Substitutions in a minibinder against an ArsR family regulator

The surface covered by this binder was mostly helical, a spread of leucines and a tyrosine with arginines among them. It belonged to an ArsR family transcriptional regulator from Halobacteria, and the binder was a 94-residue minibinder. All structures and outcomes here were computed rather than measured, so experiments might tell a different story.

Target sequence: MATDLRLLTAMGNDTRYELLRRIANAGDGVCVCDLEAAVGVSQSAVSQALSRLYSAGLVTRRKEGSWRYYEPTETAAALLETLDDLRGSRA

Starting binder: GRYYIQMSPPRAQFLGENPPPGESVDLNGMTEEEREELEREYIDKLEEFTVSFEVEADDAEQMAALIDFLADLLASGIITAREVKRALAAILNR

The predicted pose of the binder on its target:
Amino acid sequence: MATDLRLLTAMGNDTRYELLRRIANAGDGVCVCDLEAAVGVSQSAVSQALSRLYSAGLVTRRKEGSWRYYEPTETAAALLETLDDLRGSRA
Amino acid sequence: GRYYIQMSPPRAQFLGENPPPGESVDLNGMTEEEREELEREYIDKLEEFTVSFEVEADDAEQMAALIDFLADLLASGIITAREVKRALAAILNR
């Protein structure tokens, strides 16, 4: 029981981080629908996470027709490259 | 203006323009040598330190949101305090 609560809490913070990683890896506009499918959480949770990433300057957004697209910023690239360098994941 | 972050892993707290007592490490223009020296000092102190940076007032709200995001990741164990400091320095000096 306690383990499940910890996982749910960590998954909430992981959602924002996972979304950022997926958006940065795509490099060129990612539809919100694809992001929702990838992370397996509610549409509301994805929307809130993306809004926080946008406010932090980590993503930009645009609308084409009825679809919303997200792209990484240079700030996001700097953040993620720093983490990869420190963790040796580029080796 | 000049803004401050209190690092007390696993917490990081954005202080706005309110400097805490003591010294702060300026993240703007930090060289690789300065980063390495700070990391050695951080390991020795372990508990708390302050970093500061200069941004335009128009960018302060976005920086606050960024720091809040990083603080959440730090509190959740997804990133470390060293990673937060190095990422902020990289962002401010790009």

The binder's second helix laid Phe69 against the target's Arg16, Leu20, Leu53 and Leu58, and paired Asp72 with the target's Arg16 and Arg52. A loop carrying Ile78 and Ile79 led into the binder's third helix, which ran along target residues Thr75 to Arg87. Each trial made one or two substitutions in the baseline, meaning the best design so far.

In trial 1, grafting Asp68→Glu/Glu83→Tyr onto the starting baseline greatly loosened its predicted grip on the target. Binder Asp68 had made no steady contact, but Glu83 had rested against the target's Leu83 and Leu86 and formed a salt bridge with its Arg87. Tyrosine can lie against leucines but has no negative charge to offer an arginine. That was a plausible cause, although the variant had no reliable placement and the two substitutions could not be separated.

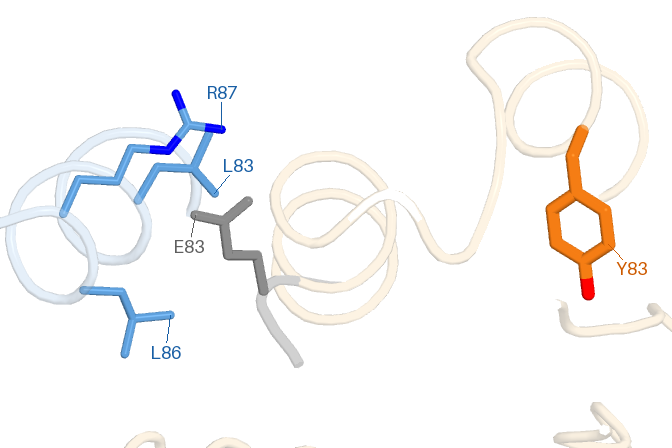
Glu83→Tyr laid onto the baseline pose, with the old side chain gray, the new one orange, and target Leu83, Leu86 and Arg87 blue. Dashes in these pictures mark polar contacts in a single prediction; the text goes by what most predictions agree on, which may be fewer bonds.

The trial 2 binder, with Asp72→Glu/Arg86→Tyr, was a far weaker predicted hit than the baseline. Binder Asp72 had bridged target Arg16 and Arg52, while binder Arg86 had leaned on target Leu86. Glutamate keeps the charge but reaches one carbon farther, which may have spoiled the pairing. The tyrosine could also have been responsible, and no dependable pose emerged to settle the matter.

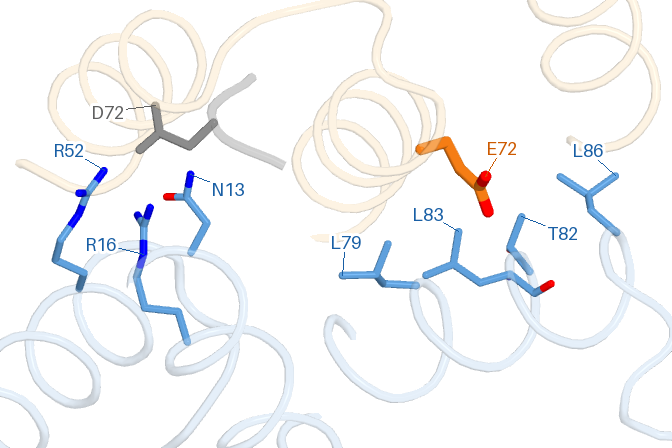
Asp72→Glu laid onto the baseline pose, with target Asn13, Arg16, Arg52 and Leu86 among the residues drawn.

Trial 3 built the Asp72→Lys/Glu83→Met variant from the baseline, and it was modelled as much the weaker binder. Both acids that had paired with target arginines were gone, one replaced by a positive charge and the other by a neutral chain. Lost attraction and new repulsion were likely explanations, though the new contacts could not be assigned with confidence.

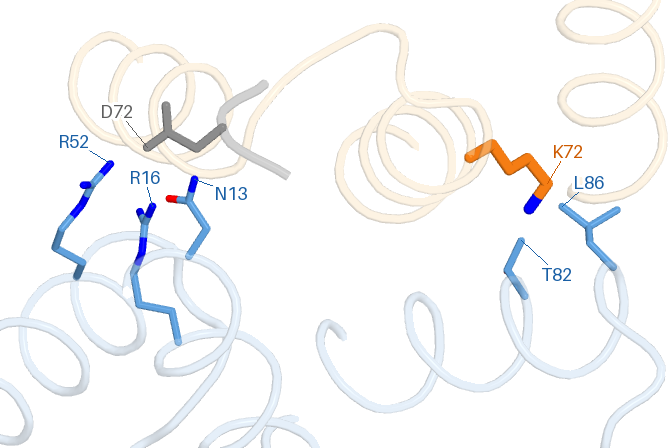
Asp72→Lys overlaid on the baseline pose, with target Asn13, Arg16, Arg52, Thr82 and Leu86.

In trial 4, the sequence containing Asp72→Arg/Arg94→Met was predicted to bind far more loosely. An arginine at binder position 72 would be expected to repel the target arginines that aspartate had attracted. At the binder's tail, Arg94 had touched target Glu74 and hydrogen bonded to target Thr75, a polar setting less suited to methionine. The variant found no convincing pose, and either change could have contributed.

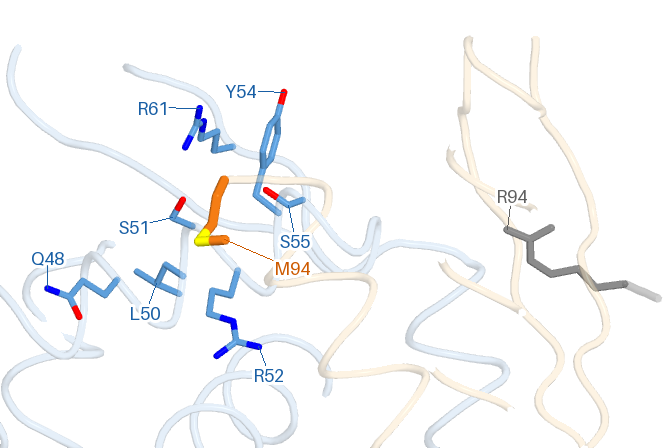
Arg94→Met overlaid on the baseline pose, with target residues including Gln48, Arg52, Tyr54 and Arg61.

Introducing Asp68→Pro into the baseline in trial 5 loosened its computed grip. Neither residue made steady contact with the target, yet the pose shifted. Binder Gln62 left target Ala56 and Gly57, and binder Ser76 lost its hydrogen bond to target Asn13, while binder Leu73 picked up target Asp14. Proline cannot donate the backbone hydrogen bond a helix relies on, so it probably distorted the second helix and displaced its neighbors.

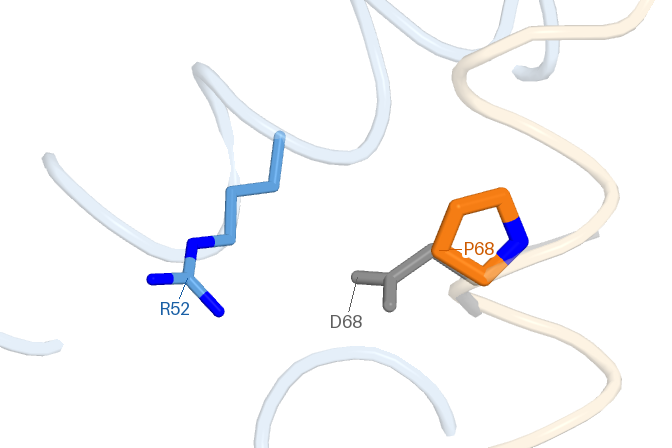
Asp68→Pro, shown with target Arg52.

With Ile79→Asp/Ala87→Thr, the trial 6 binder came out as a much weaker predicted hit. Binder Ile79 had sat against target Leu83, and binder Ala87 against target Leu79 and Thr82. Both substitutions brought polarity to a largely hydrophobic patch, where shielding an aspartate from water would be especially costly. This remained an inference, since the variant could not be placed reliably.

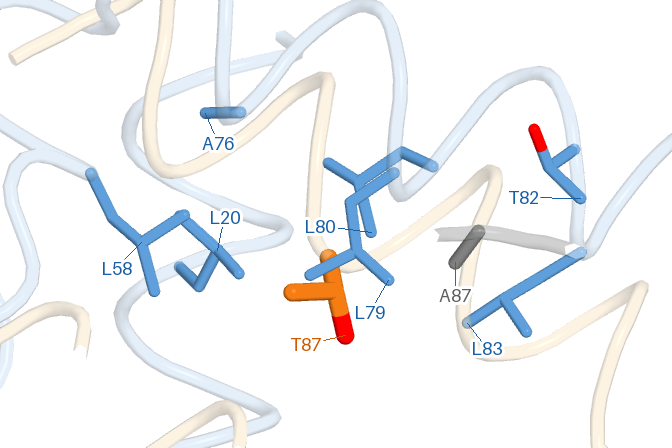
Ala87→Thr laid onto the baseline pose, with target residues including Leu79, Thr82 and Leu83.

The Glu83→Leu variant of trial 7 was, by prediction, far weaker than the baseline, and it had no trustworthy pose. Leucine might seem a natural partner for target Leu83 and Leu86, but it could not replace the salt bridge to target Arg87. Because this substitution came alone, it suggested that hydrophobic packing was not enough at binder position 83.

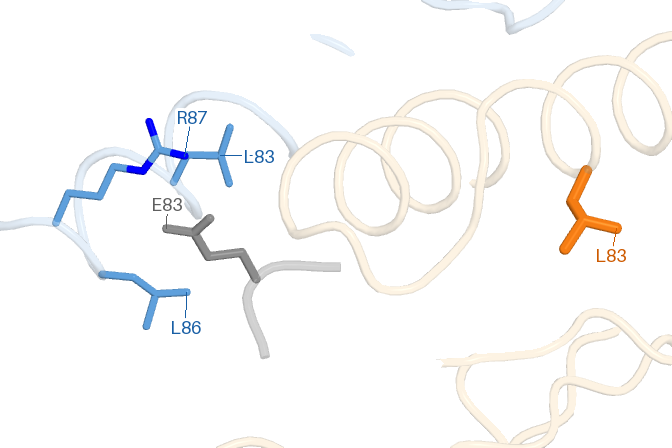
Glu83→Leu laid onto the baseline pose, with target Leu83, Leu86 and Arg87.

In trial 8, the sequence containing Glu83→Asp bound much more loosely in the model. Aspartate still touched target Leu83 and Leu86, but the salt bridge to target Arg87 disappeared. The pose also moved, separating binder Ser76 from its hydrogen bond with target Asn13, binder Ile78 from the same asparagine, and binder Arg94 from target Glu74. Read alongside the leucine result, this implied that the position needed both glutamate's charge and its reach.

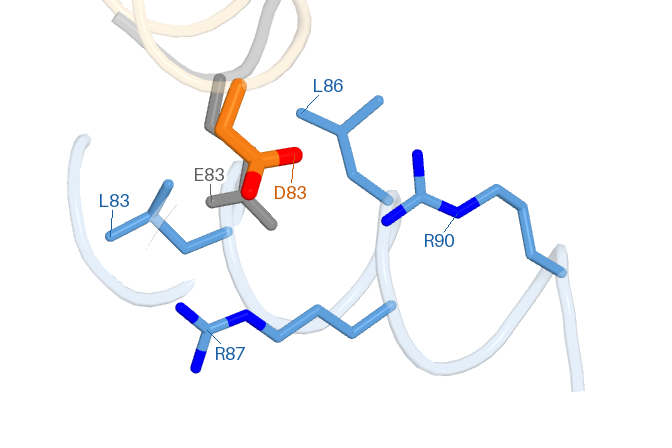
Glu83→Asp, shown with target Leu83, Leu86, Arg87 and Arg90.

Grafting Ser8→Thr/Pro19→Glu onto the baseline in trial 9 sharply loosened its predicted hold. Binder Ser8 lay in the first strand and Pro19 in a loop, neither in steady contact with the target. The variant's placement was uncertain, and the contacts did not explain the loss.

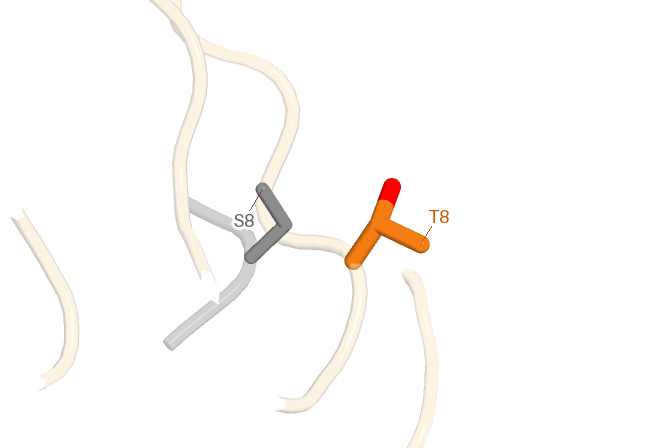
Ser8→Thr overlaid on the baseline pose, with no target residue close enough to draw.

The binder with Leu66→Val/Ser76→His, in trial 10, was a far weaker computed hit. Binder Leu66 had packed against target Leu58, and binder Ser76 had hydrogen bonded to target Asn13. Valine is shorter than leucine and less comfortable in a helix, while histidine is much bulkier than serine. A gap at one site or crowding at the other was plausible, but there was no firm pose to check.

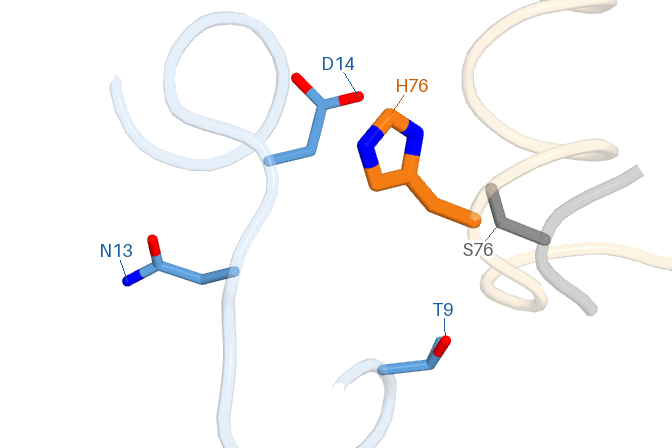
Ser76→His, shown with target Thr9, Asn13 and Asp14.

Trial 11 made the Phe69→Asp/Ala87→Met variant, which was predicted to be much the weaker binder. It exchanged the ring covering target Leu20, Leu53 and Leu58 for a small charged group, and put a long chain where alanine had met target Leu79 and Thr82. Losing the ring seemed the likelier problem, although neither substitution was isolated and no clear binding arrangement remained.

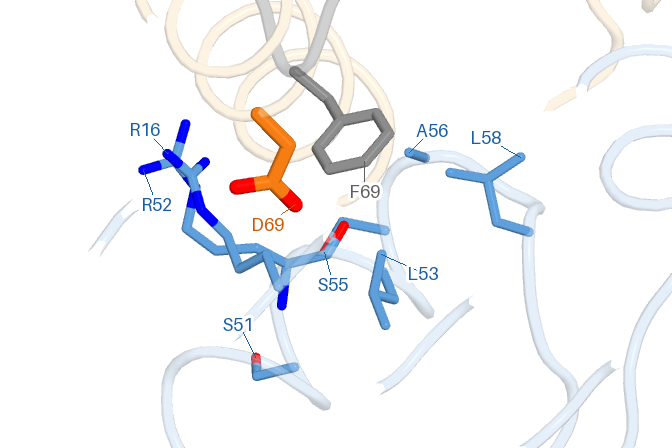
Phe69→Asp laid onto the baseline pose, with target residues including Arg16, Arg52, Leu53 and Leu58.

In trial 12, the sequence containing Ile78→Ala/Ala87→Val bound with about the same predicted tightness as the baseline. Binder Ala78 gave up isoleucine's contacts with target Asn13 and Asp14, but still touched target Tyr17 and kept the backbone hydrogen bond to target Arg87. Binder Val87 added target Leu83 to the alanine's contacts. Elsewhere, binder Leu70 lost target Leu79, and binder Arg94 lost target Glu74. Gains and losses may have cancelled, and the pair was not kept.

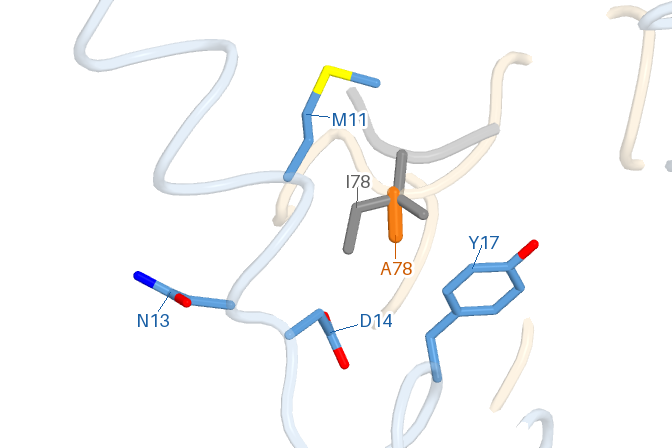
Ile78→Ala, shown with target Met11, Asn13, Asp14 and Tyr17.

Placing Asp72→Thr on the baseline in trial 13 greatly weakened its modelled grip and left no reliable pose. Earlier changes at this binder position had all come with a second substitution, so this one showed that replacing the aspartate was damaging by itself. Neutral threonine cannot form salt bridges with target Arg16 and Arg52. A need for a short, negatively charged side chain fitted the glutamate, lysine and arginine variants too.

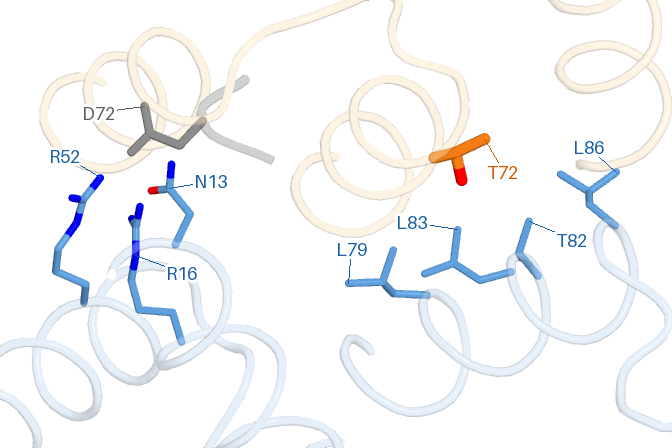
Asp72→Thr overlaid on the baseline pose, with target residues including Asn13, Arg16 and Arg52.

The trial 14 binder, with Ala57→Glu, was a stronger predicted hit and became the new baseline. Position 57, in the binder's second helix, made no steady target contact before or after. Farther away, binder Arg94 gained a contact with target Ala78 and lost its hydrogen bond to target Thr75. An effect on the helix or on overall charge was possible, but the contacts offered no clear explanation.

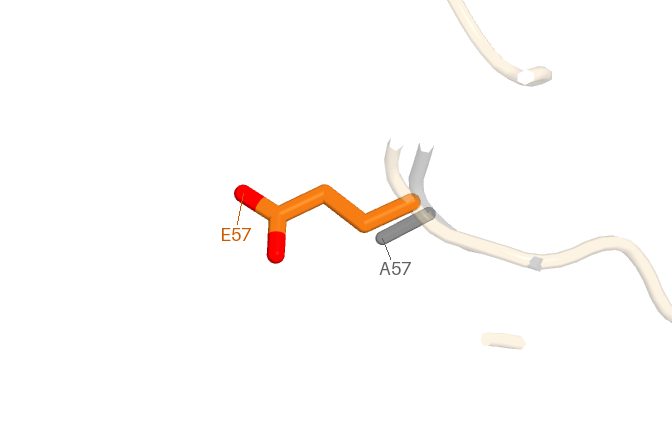
Ala57→Glu, with no target residue close enough to draw.

The Arg82→Met variant was built from that baseline in trial 15, and it was computed to be the weaker binder. In the binder's third helix, the old and new side chains both only grazed target Leu86, so the contacts did not account for the difference. The arginine stayed.

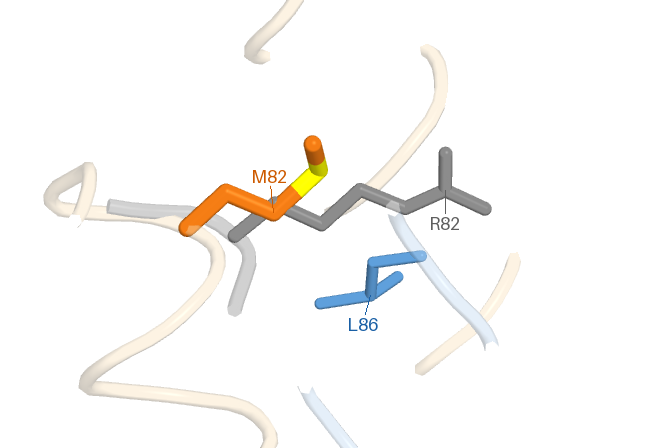
Arg82→Met, shown with target Leu86.

In trial 16, the sequence containing Glu41→Lys/Lys85→Ile was predicted to bind more tightly, and both substitutions were carried forward. Position 41 lay in the binder's first helix and position 85 in its third, and neither touched the target steadily in either design. The benefit may have arisen within the binder's own fold, and it could not be credited to one substitution.

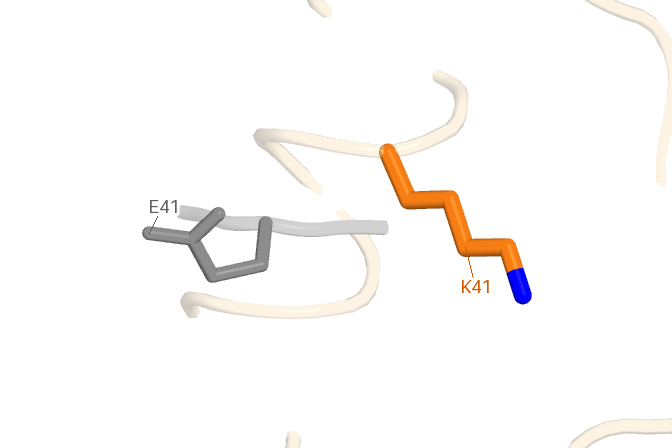
Glu41→Lys, with the old binder laid onto the new pose and no target residue near enough to draw.

Grafting Asp68→Glu/Phe69→Gln onto the updated baseline in trial 17 severely loosened its predicted grip, and the pair was dropped. Binder Asp68 had only brushed target Arg52, whereas binder Phe69 had nestled against target Arg16, Tyr17, Leu53 and Leu58. Polar, flexible glutamine would be a poor replacement for that broad ring. Still, the pose was unresolved, and Asp68→Glu had also appeared in trial 1, so it could not be cleared.

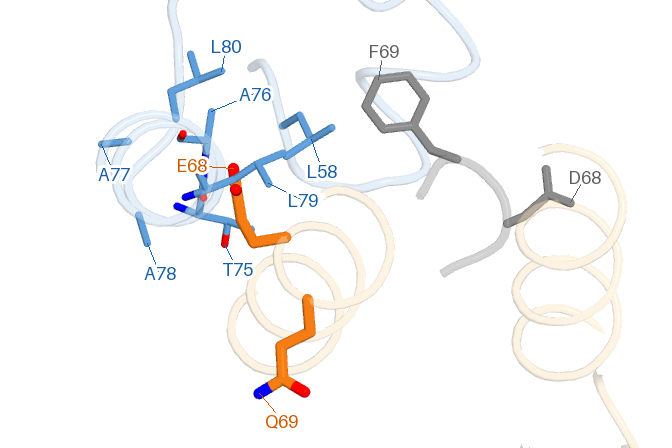
Asp68→Glu/Phe69→Gln laid onto the baseline pose, with target residues including Leu58, Thr75 and Leu79.

With Ser8→Thr/Gln62→Met, the trial 18 binder was a stronger predicted hit than the baseline and replaced it. Binder Met62 lay against target Ala56 and Gly57, just as glutamine had, and its less polar chain may have suited that small patch better. Binder Thr8 made no steady contact, but its contribution could not be separated. Its presence here did suggest that the loss in trial 9 owed more to Pro19→Glu, or to that particular combination.

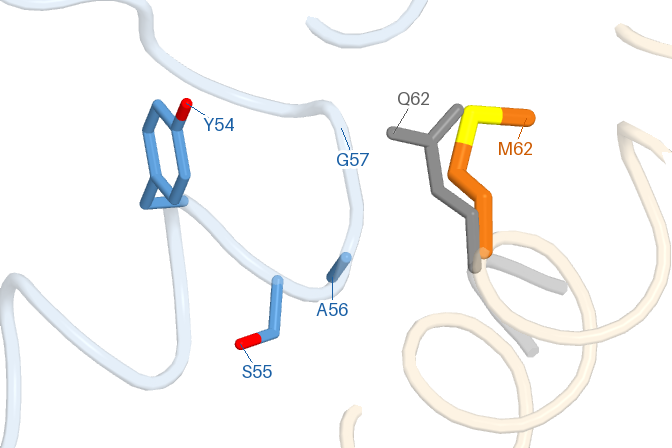
Gln62→Met, shown with target Tyr54, Ser55, Ala56 and Gly57.

That design was the best overall, with a confidently modelled interface and far better predicted binding than the start. It carried Ser8→Thr/Glu41→Lys/Ala57→Glu/Gln62→Met/Lys85→Ile, and of these positions only 62 was in steady contact with the target.

Final binder: GRYYIQMTPPRAQFLGENPPPGESVDLNGMTEEEREELERKYIDKLEEFTVSFEVEEDDAEMMAALIDFLADLLASGIITAREVIRALAAILNR

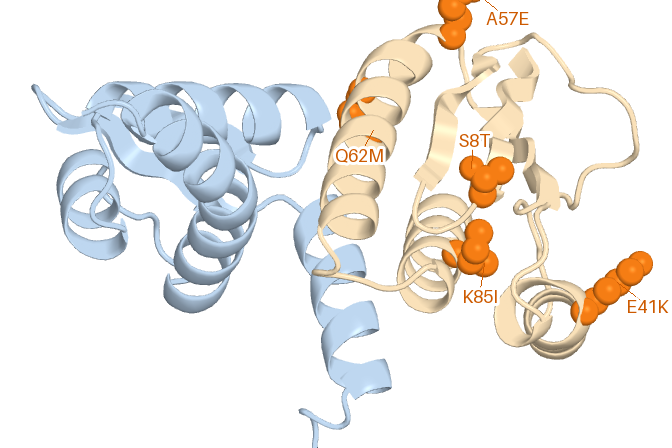
The whole final complex, with the target pale blue, the binder pale orange, and side chains that differ from the start as orange spheres.

For this target, the predictions favored hydrophobic packing combined with precisely placed acids. The firmest evidence concerned binder Asp72, facing target Arg16 and Arg52, and binder Glu83, reaching target Arg87. In the final model, binder Asp68 also paired with target Arg52. The packing came from the binder's aromatic Phe69, along with its Leu66, Leu70, Leu73 and Ile79, which together covered the target's leucines and Tyr17. Methionine was compatible with binder position 62, and alanine at 78 was tolerated together with valine at 87.

The predictions argued against neutralizing or reversing the acids at binder positions 72 and 83, shortening Glu83, or putting proline in the middle of the second helix. Paired substitutions also cautioned against polar replacements for binder Phe69 and Ile79. The favored designs kept those central contacts and changed residues at the edge of the interface or away from it.